Minibinder mutations against the ATP synthase epsilon chain

The target is the ATP synthase epsilon chain from Planctomycetaceae, possibly one domain of it.

Target sequence: MAQEFRLLLVTPETTLLDQSIQSLRCTLFDGQIGILPGRMPMVGRLGYGELAFRSEGGVEVSYFVDGGFLQVQGDVISVLTEQAIPLSELSAADAEKLLAEALARPAIGDEQCNARERDQSRARAMLMLSDQK

Starting minibinder sequence: SKRRIIRELFRELMREGDDIEFGSIDYDPDDDDNFRRLIDDPDEARKARALIRLLRRILRLIAEAQ

Every structure and binding effect described here was computed, and none was measured in a laboratory.

1. The first step took the starting design as the running best and combined isoleucine 6 to methionine with aspartate 26 to serine. The pair was predicted to be damaging, so the starting design stayed in place. Residue 6 lies on the binder's first helix, where methionine made firmer contact with the target's Pro12 than isoleucine had. Asp26, on the binder's first strand, had formed a salt bridge with the target's Arg39. Serine is uncharged and kept only weak contacts with Arg39, Pro41 and Met42. Leu55 of the binder also shifted, from the target's Phe69 towards Val43 and Leu80. The contacts do not settle which change mattered.

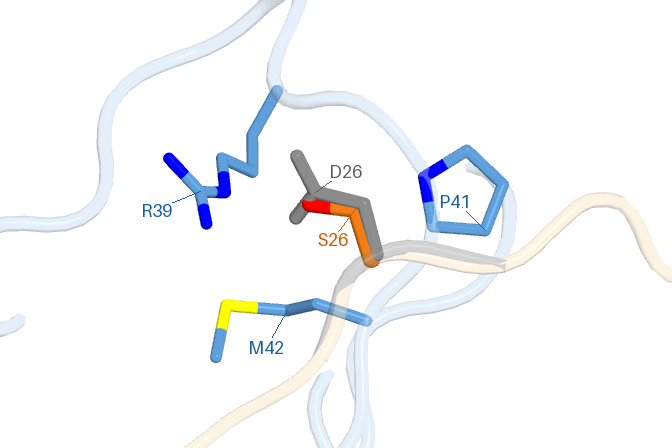
Aspartate 26 to serine near the target's Arg39, Pro41 and Met42, with the old side chain in gray, the new one in orange and the target's residues in blue. These views use one predicted model apiece and draw its polar contacts as dashes; some don't hold up in repeat predictions, and the text doesn't count them.

2. Next came leucine 13 to tryptophan, isoleucine 25 to valine and proline 29 to asparagine. Together they were predicted to be strongly damaging, and none was kept. On helix 1, Trp13 held the target's Phe69 and also reached Leu80. Val25 preserved the backbone pairing between the binder's strand and the target's Val43. In the loop, however, Pro29 had rested against the target's Pro41 and Gln73, and asparagine left only a faint contact with Gln73. The loss of nonpolar contact at 29 may have contributed, though the three mutations were never separated.

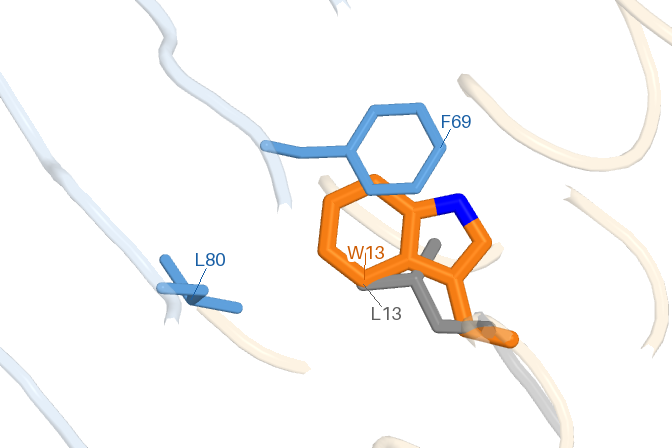
Leucine 13 to tryptophan, with the target's Phe69 and Leu80.

3. Arginine 7 to alanine and phenylalanine 10 to leucine, both on helix 1, were tried together. They were predicted to be tolerated, with no clear gain, so the starting design remained the running best. Arg7 had made a salt bridge with the target's Glu13, which alanine cannot form, although Ala7 still touched Pro12. Leu10 kept contact with Thr11, Pro12 and Leu80 of the target but lost Val10 and Thr81. Meanwhile the binder's Arg3 picked up hydrogen bonds to the backbone of Thr11 and to Thr15. Those new polar contacts may have offset the lost charge pair.

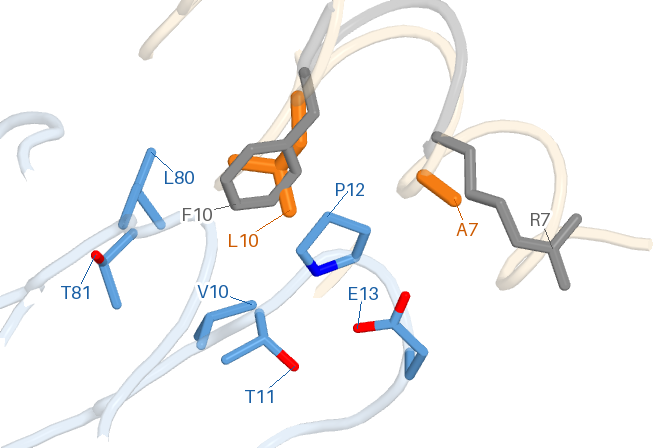
Arginine 7 to alanine and phenylalanine 10 to leucine, near the target's Val10, Thr11, Pro12, Glu13, Leu80 and Thr81.

4. Isoleucine 20 to alanine, in the loop after helix 1, was joined with leucine 55 to isoleucine on helix 2. The pair was predicted to be advantageous, and both mutations were carried forward. Ala20 kept the backbone hydrogen bond to the target's Arg45. Ile55 held on to the target's Phe69 and Gln71 and added Leu80, a contact between two nonpolar side chains that plausibly helped. Nearby, the binder's Phe22 gained a backbone hydrogen bond to Arg45 and lay against it, while Asp18 gave up its salt bridge with that arginine. The two mutations' shares cannot be told apart.

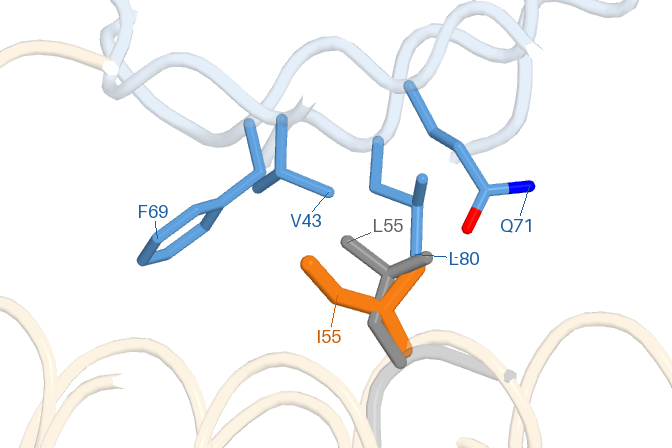
Leucine 55 to isoleucine, with the target's Val43, Phe69, Gln71 and Leu80.

5. Isoleucine 58 to valine, on helix 2, was paired with glutamine 66 to methionine at the binder's far end. This combination was predicted to be damaging, and the running best did not change. Val58 still met the target's Leu80, as the isoleucine had, but with a smaller side chain. Gln66 had only grazed the target's Thr15 and Asp18, and Met66 grazed Asp18 alone. One possible reason is that methionine offers nothing polar to these polar neighbors, but the contact changes are too small to explain the result with confidence.

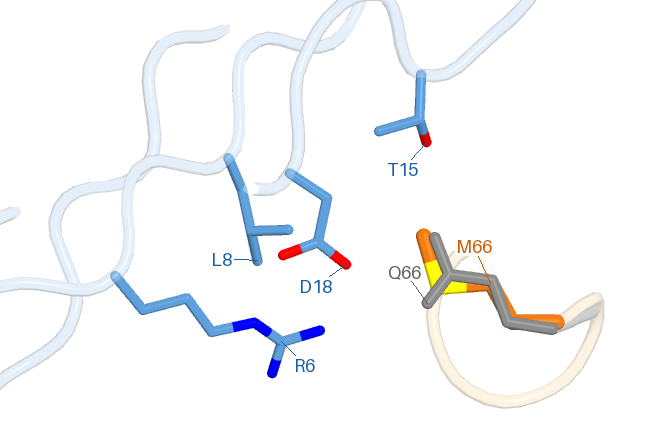
Glutamine 66 to methionine, with the target's Arg6, Leu8, Thr15 and Asp18.

6. This step combined aspartate 18 to glutamate, leucine 51 to isoleucine and isoleucine 52 to leucine. The set was predicted to be advantageous, and all three became part of the running best. Asp18, at the end of helix 1, had paired with the target's Arg118, whereas Glu18 was only loosely near Arg45 and Arg118. On helix 2, Ile51 kept its place against the target's Phe69, and residue 52 moved its contact from Val43 to Gln71. The binder's Tyr27 gained a hydrogen bond to Gln71, and its Phe35 reached Val43. The improvement may reflect this rearranged packing, but no single mutation can be credited.

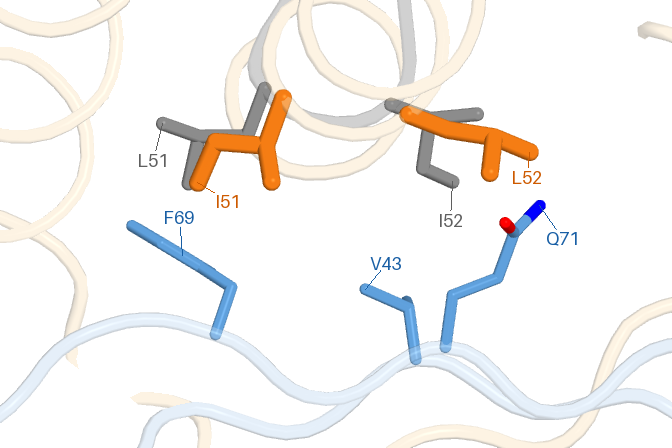
Leucine 51 to isoleucine and isoleucine 52 to leucine, near the target's Val43, Phe69 and Gln71.

7. Leucine 13 to glutamine, glycine 17 to proline and aspartate 26 to threonine were introduced together. They were predicted to be strongly damaging, and all were dropped. Leu13 had sat against the target's Phe69, while Gln13 made no steady contact. Gly17, also on helix 1, had given a backbone hydrogen bond to the target's Arg45; Pro17 lost it and leaned on Phe69 instead. Thr26 no longer had the charge to pair with Arg39. A likely contributor is that proline tends to disturb a helix, but the polar side chain at 13 may have hurt as well.

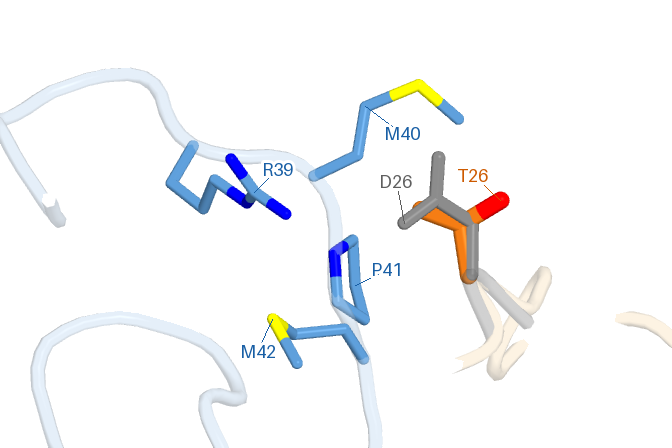
Aspartate 26 to threonine, with the target's Arg39, Met40, Pro41 and Met42.

8. Glutamate 18 to aspartate, glycine 23 to threonine and aspartate 26 to proline came next. The trio was predicted to be tolerated, about level with the running best, which was kept. Asp18 had no steady partner on the target. In the loop, Thr23 retained the backbone pairing with the target's Arg45 and added contacts with Leu28, Phe29 and Asp30. Pro26 gave up the salt bridge with Arg39 and lay only lightly near Pro41 and Met42. The new contacts at 23 may have compensated for that lost charge pair.

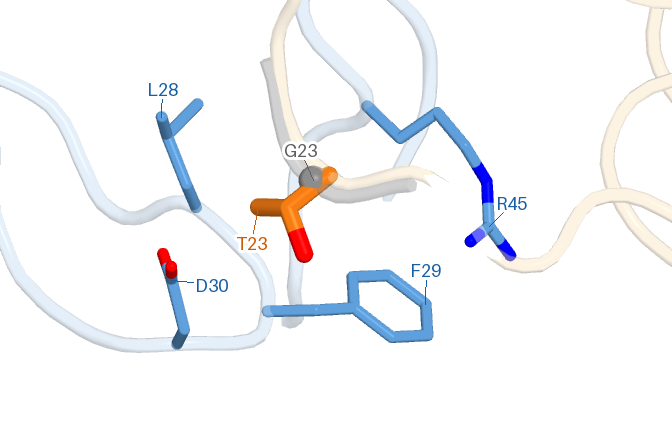
Glycine 23 to threonine, with the target's Leu28, Phe29, Asp30 and Arg45.

9. Arginine 7 to isoleucine, phenylalanine 10 to proline and isoleucine 62 to aspartate formed the next set. It was predicted to be strongly damaging, and the running best stood. The modelled complex was too uncertain for its new contacts to be read. In the running best, Arg7 paired with the target's Glu13, Phe10 covered Val10, Thr11, Pro12, Leu80 and Thr81, and Ile62 on helix 2 met Val10. Proline within helix 1 and a charged aspartate facing a valine are both plausible causes, and they cannot be separated.

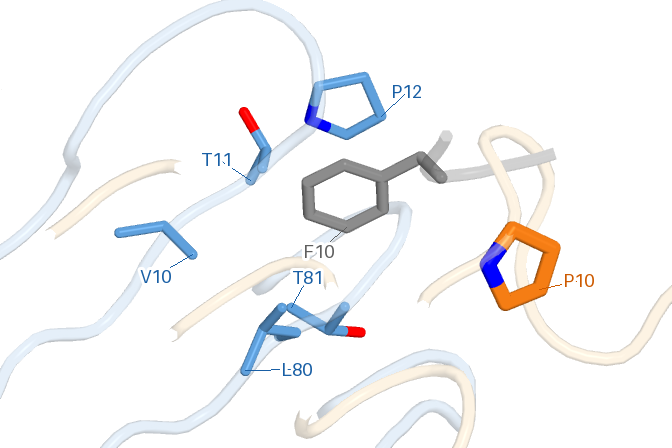
Phenylalanine 10 to proline, laid onto the earlier design's pose, with the target's Val10, Thr11, Pro12, Leu80 and Thr81.

10. Aspartate 26 to proline returned, now with tyrosine 27 to phenylalanine and alanine 65 to leucine. The combination was predicted to be tolerated, and the running best was unchanged. Pro26 again lacked the salt bridge with the target's Arg39. Phe27, in the adjoining loop, lost the tyrosine's hydrogen bonds to Gln71 and Gln73 but kept the backbone pairing with Pro41 and the contacts with Pro41, Met42 and Gln73. Residue 65 had no steady target contact in either form. The retained aromatic ring probably accounts for the tolerance at 27.

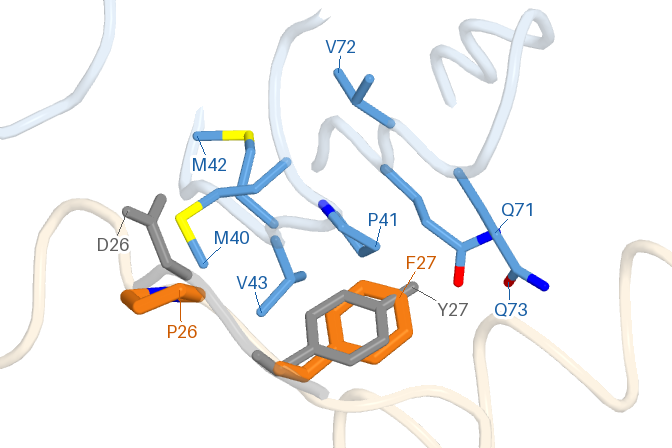
Aspartate 26 to proline and tyrosine 27 to phenylalanine, near the target's Met40, Pro41, Met42, Val43, Gln71, Val72 and Gln73.

11. Isoleucine 6 to leucine, isoleucine 51 to valine and isoleucine 62 to alanine were tested as a group. They were predicted to be tolerated, with no advance on the running best. Leu6 made the same light contact with the target's Pro12. Val51 still lay against Phe69, and Ala62 kept only a slight touch on Val10 and Thr15. The binder's Gln66 gained a hydrogen bond to Thr15. All three replacements remained nonpolar, which may be why so little changed.

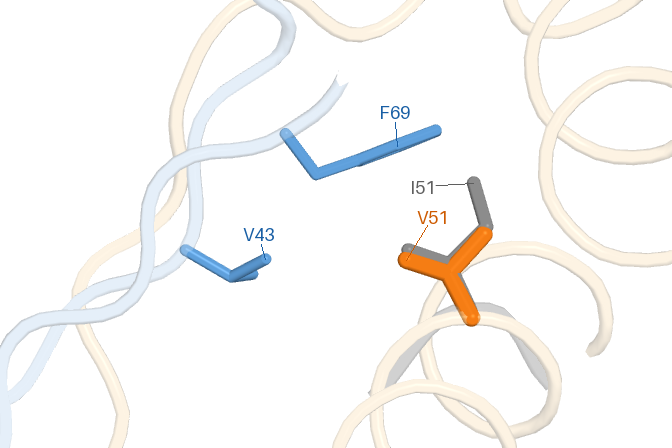
Isoleucine 51 to valine, with the target's Val43 and Phe69.

12. Arginine 3 to glutamate, serine 24 to aspartate and tyrosine 27 to arginine were made together. The set was predicted to be strongly damaging and was discarded. At the start of helix 1, Arg3 had hydrogen-bonded to the backbone of the target's Pro12 and lain along Glu13; Glu3 kept no steady contact. Asp24, on the strand, did form a salt bridge with Arg39. Arg27 retained the backbone pairing with Pro41 but lost the tyrosine's side-chain contacts. Placing a negative charge at 3, close to the target's own Glu13, is one likely problem, and losing the aromatic ring at 27 is another.

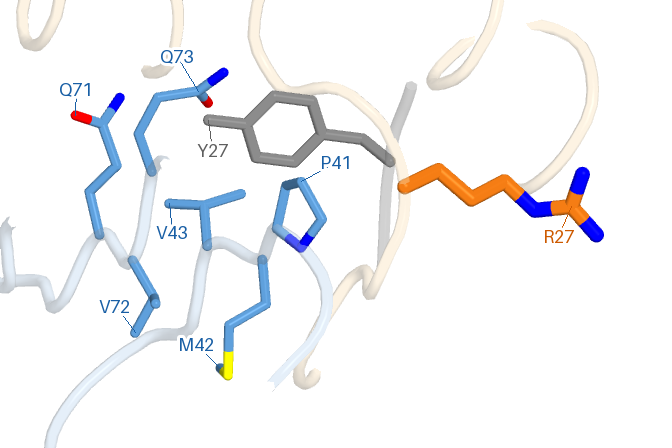
Tyrosine 27 to arginine, with the target's Pro41, Met42, Val43, Gln71, Val72 and Gln73.

13. Phenylalanine 10 to methionine, phenylalanine 22 to glutamate and aspartate 26 to methionine followed. The trio was predicted to be damaging, so the running best held. Met10 kept the target's Val10, Thr11, Pro12 and Leu80, losing only Thr81. Glu22, in the loop, lost both the backbone hydrogen bond to Arg45 and the close contact with it. Met26 traded the salt bridge with Arg39 for backbone pairing with Val43. The lost contacts at 22 look like the largest deficit, although the mutations were not tested singly.

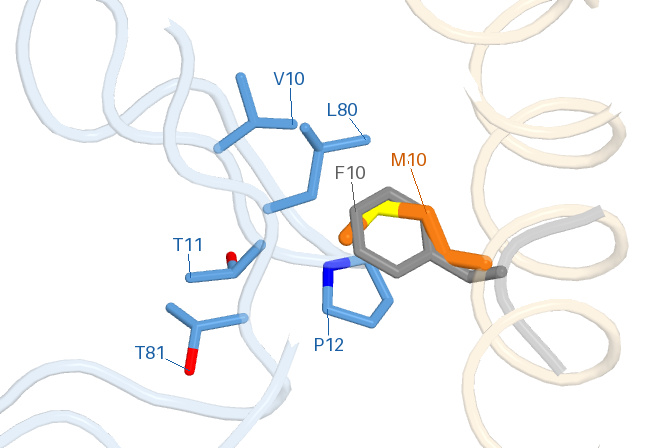
Phenylalanine 10 to methionine, with the target's Val10, Thr11, Pro12, Leu80 and Thr81.

14. Arginine 3 to glycine, tyrosine 27 to phenylalanine and isoleucine 58 to lysine were combined. They were predicted to be strongly damaging, and none was adopted. The model gave no dependable placement, so the new contacts are unknown. Previously Arg3 had engaged the target's Pro12 and Glu13, Tyr27 had spanned Pro41 to Gln73, and Ile58 had met Leu80. Since Phe27 had been tolerated in other company, suspicion falls on the lost arginine and on a charged lysine facing a leucine.

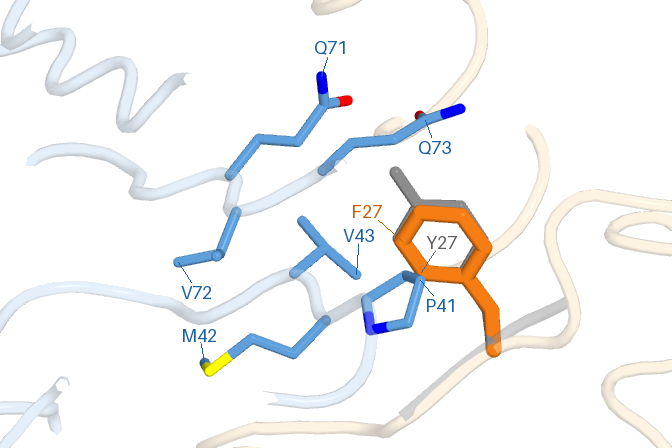
Tyrosine 27 to phenylalanine, with the target's Pro41, Met42, Val43, Gln71, Val72 and Gln73.

15. Leucine 13 to tyrosine was paired with glutamine 66 to lysine. The pair was predicted to be strongly damaging, and the running best remained. Tyr13 made only slight contact with the target's Phe69, where leucine had fitted closely. Lys66 gained a salt bridge with the target's Asp18, an attraction of opposite charges that evidently did not rescue the design. The weakened nonpolar contact at 13 is the likelier cause.

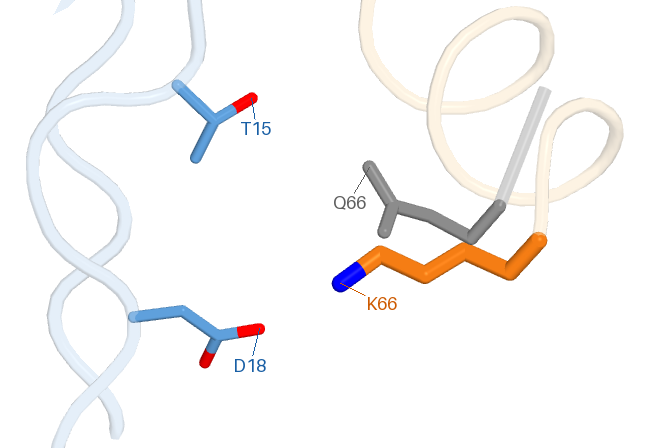
Glutamine 66 to lysine, with the target's Thr15 and Asp18.

16. Glutamate 21 to tryptophan, isoleucine 51 to tyrosine and isoleucine 55 to leucine were tried next. Together they were predicted to be strongly damaging, and all were set aside. Trp21, in the loop, stayed only loosely near the target's Arg45. Tyr51 lost the steady contact with Phe69, while Leu55 exchanged Gln71 for Val43 and kept Phe69 and Leu80. Ala20 also lost its backbone hydrogen bond to Arg45. Tyrosine's greater bulk at 51 may have disturbed this packing.

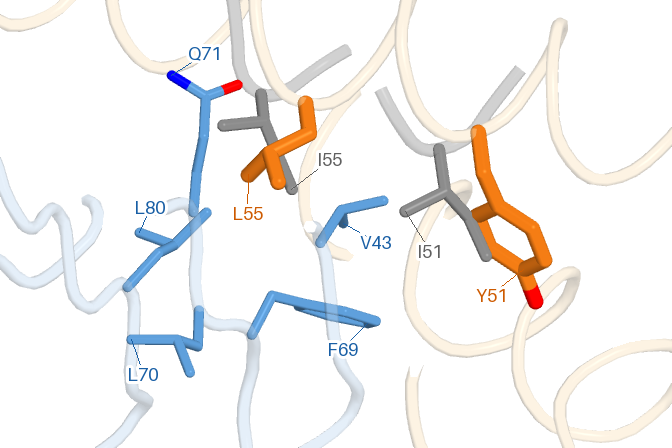
Isoleucine 51 to tyrosine and isoleucine 55 to leucine, near the target's Val43, Phe69, Leu70, Gln71 and Leu80.

17. Methionine 14 to tyrosine, serine 24 to arginine and leucine 38 to tyrosine were introduced together. They were predicted to be advantageous, and all three entered the running best. Tyr14, on helix 1, kept contact with the target's Gly68, Phe69 and Glu82 and added hydrogen bonds to the backbone of Asp66, Gly68 and Glu82. Arg24, on the strand, formed a salt bridge with Asp30, hydrogen-bonded to the backbone of Gly31, and lay against Leu28 and Ile33. Tyr38, in a loop, found Met40, where leucine had touched nothing steadily. The added polar and charged contacts probably helped, but their shares are unknown.

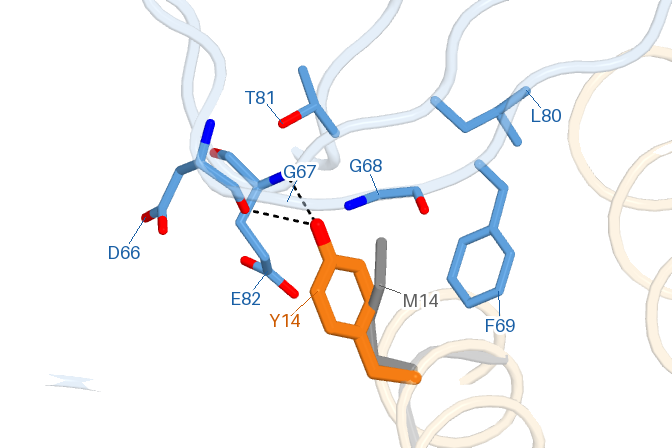
Methionine 14 to tyrosine, with the target's Asp66, Gly67, Gly68, Phe69, Leu80, Thr81 and Glu82.

18. Phenylalanine 10 to lysine was combined with isoleucine 25 to valine. The pair was predicted to be damaging, and the running best was retained. Lys10 made a hydrogen bond to the backbone of the target's Thr11 and still touched Pro12, but it lost Val10, Leu80 and Thr81. Val25 preserved the backbone pairing with Val43. A charged side chain probably suits this largely nonpolar patch poorly.

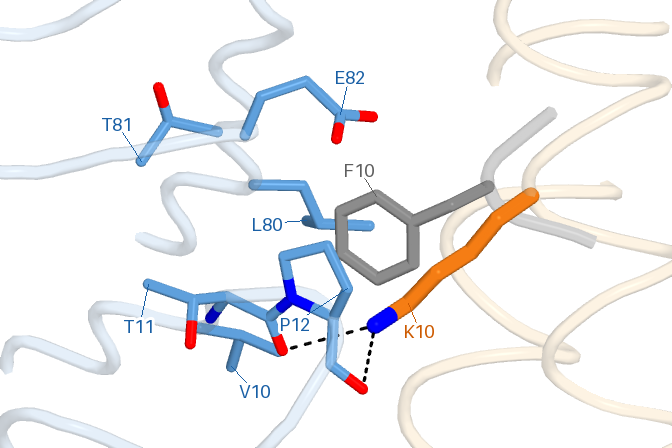
Phenylalanine 10 to lysine, with the target's Val10, Thr11, Pro12, Leu80, Thr81 and Glu82.

The overall best was therefore the design from step 17, predicted to be far better than the start. It carries Tyr14, Glu18, Ala20, Arg24, Tyr38, Ile51, Leu52 and Ile55.

Final minibinder sequence: SKRRIIRELFRELYREGEDAEFGRIDYDPDDDDNFRRYIDDPDEARKARAILRLIRRILRLIAEAQ

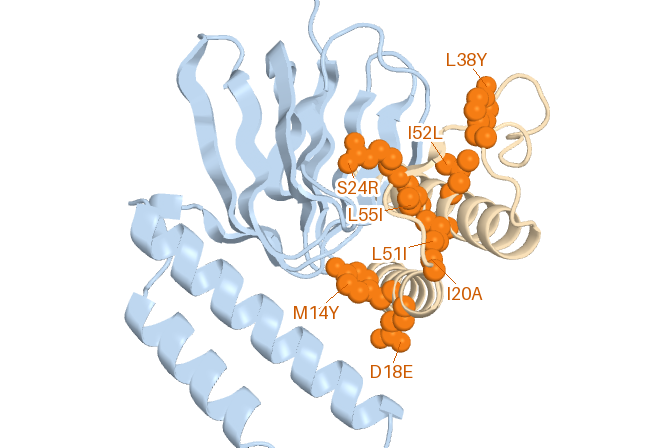
The whole final complex, with the target in pale blue, the binder in pale orange and the side chains that differ from the start as orange spheres.

What this target wants from a binder, according to the predictions, is a nonpolar core framed by well-placed polar contacts. On helix 1, they favor a large nonpolar residue at 10, against the target's Val10, Pro12 and Leu80: phenylalanine was kept, leucine was tolerated, and sets with proline or lysine did worse. They favor leucine at 13, facing Phe69, since sets with tryptophan, glutamine or tyrosine all fell far behind. Arginine looks best at 3, near Glu13, while the arginine at 7 seems less essential, as alanine there was tolerated alongside Leu10. Tyrosine at 14 and arginine at 24, which meets Asp30, arrived in one successful set.

On helix 2, positions 51, 55, 58 and 62 call for nonpolar side chains of modest size against Phe69, Leu80 and Val10. Isoleucine or valine served at 51, and alanine was tolerated at 62. In the strand and loop from 23 to 27, the backbone pairing with the target's Arg45, Val43 and Pro41 is worth preserving, with an aromatic residue at 27. The salt bridge from Asp26 to Arg39 appears dispensable, because two sets with proline there were tolerated.

The predictions advise against proline within helix 1, acidic residues at 3 or 62, lysine at 58 and tyrosine at 51. Each of these was tested only alongside other mutations, so they are cautions rather than settled rules.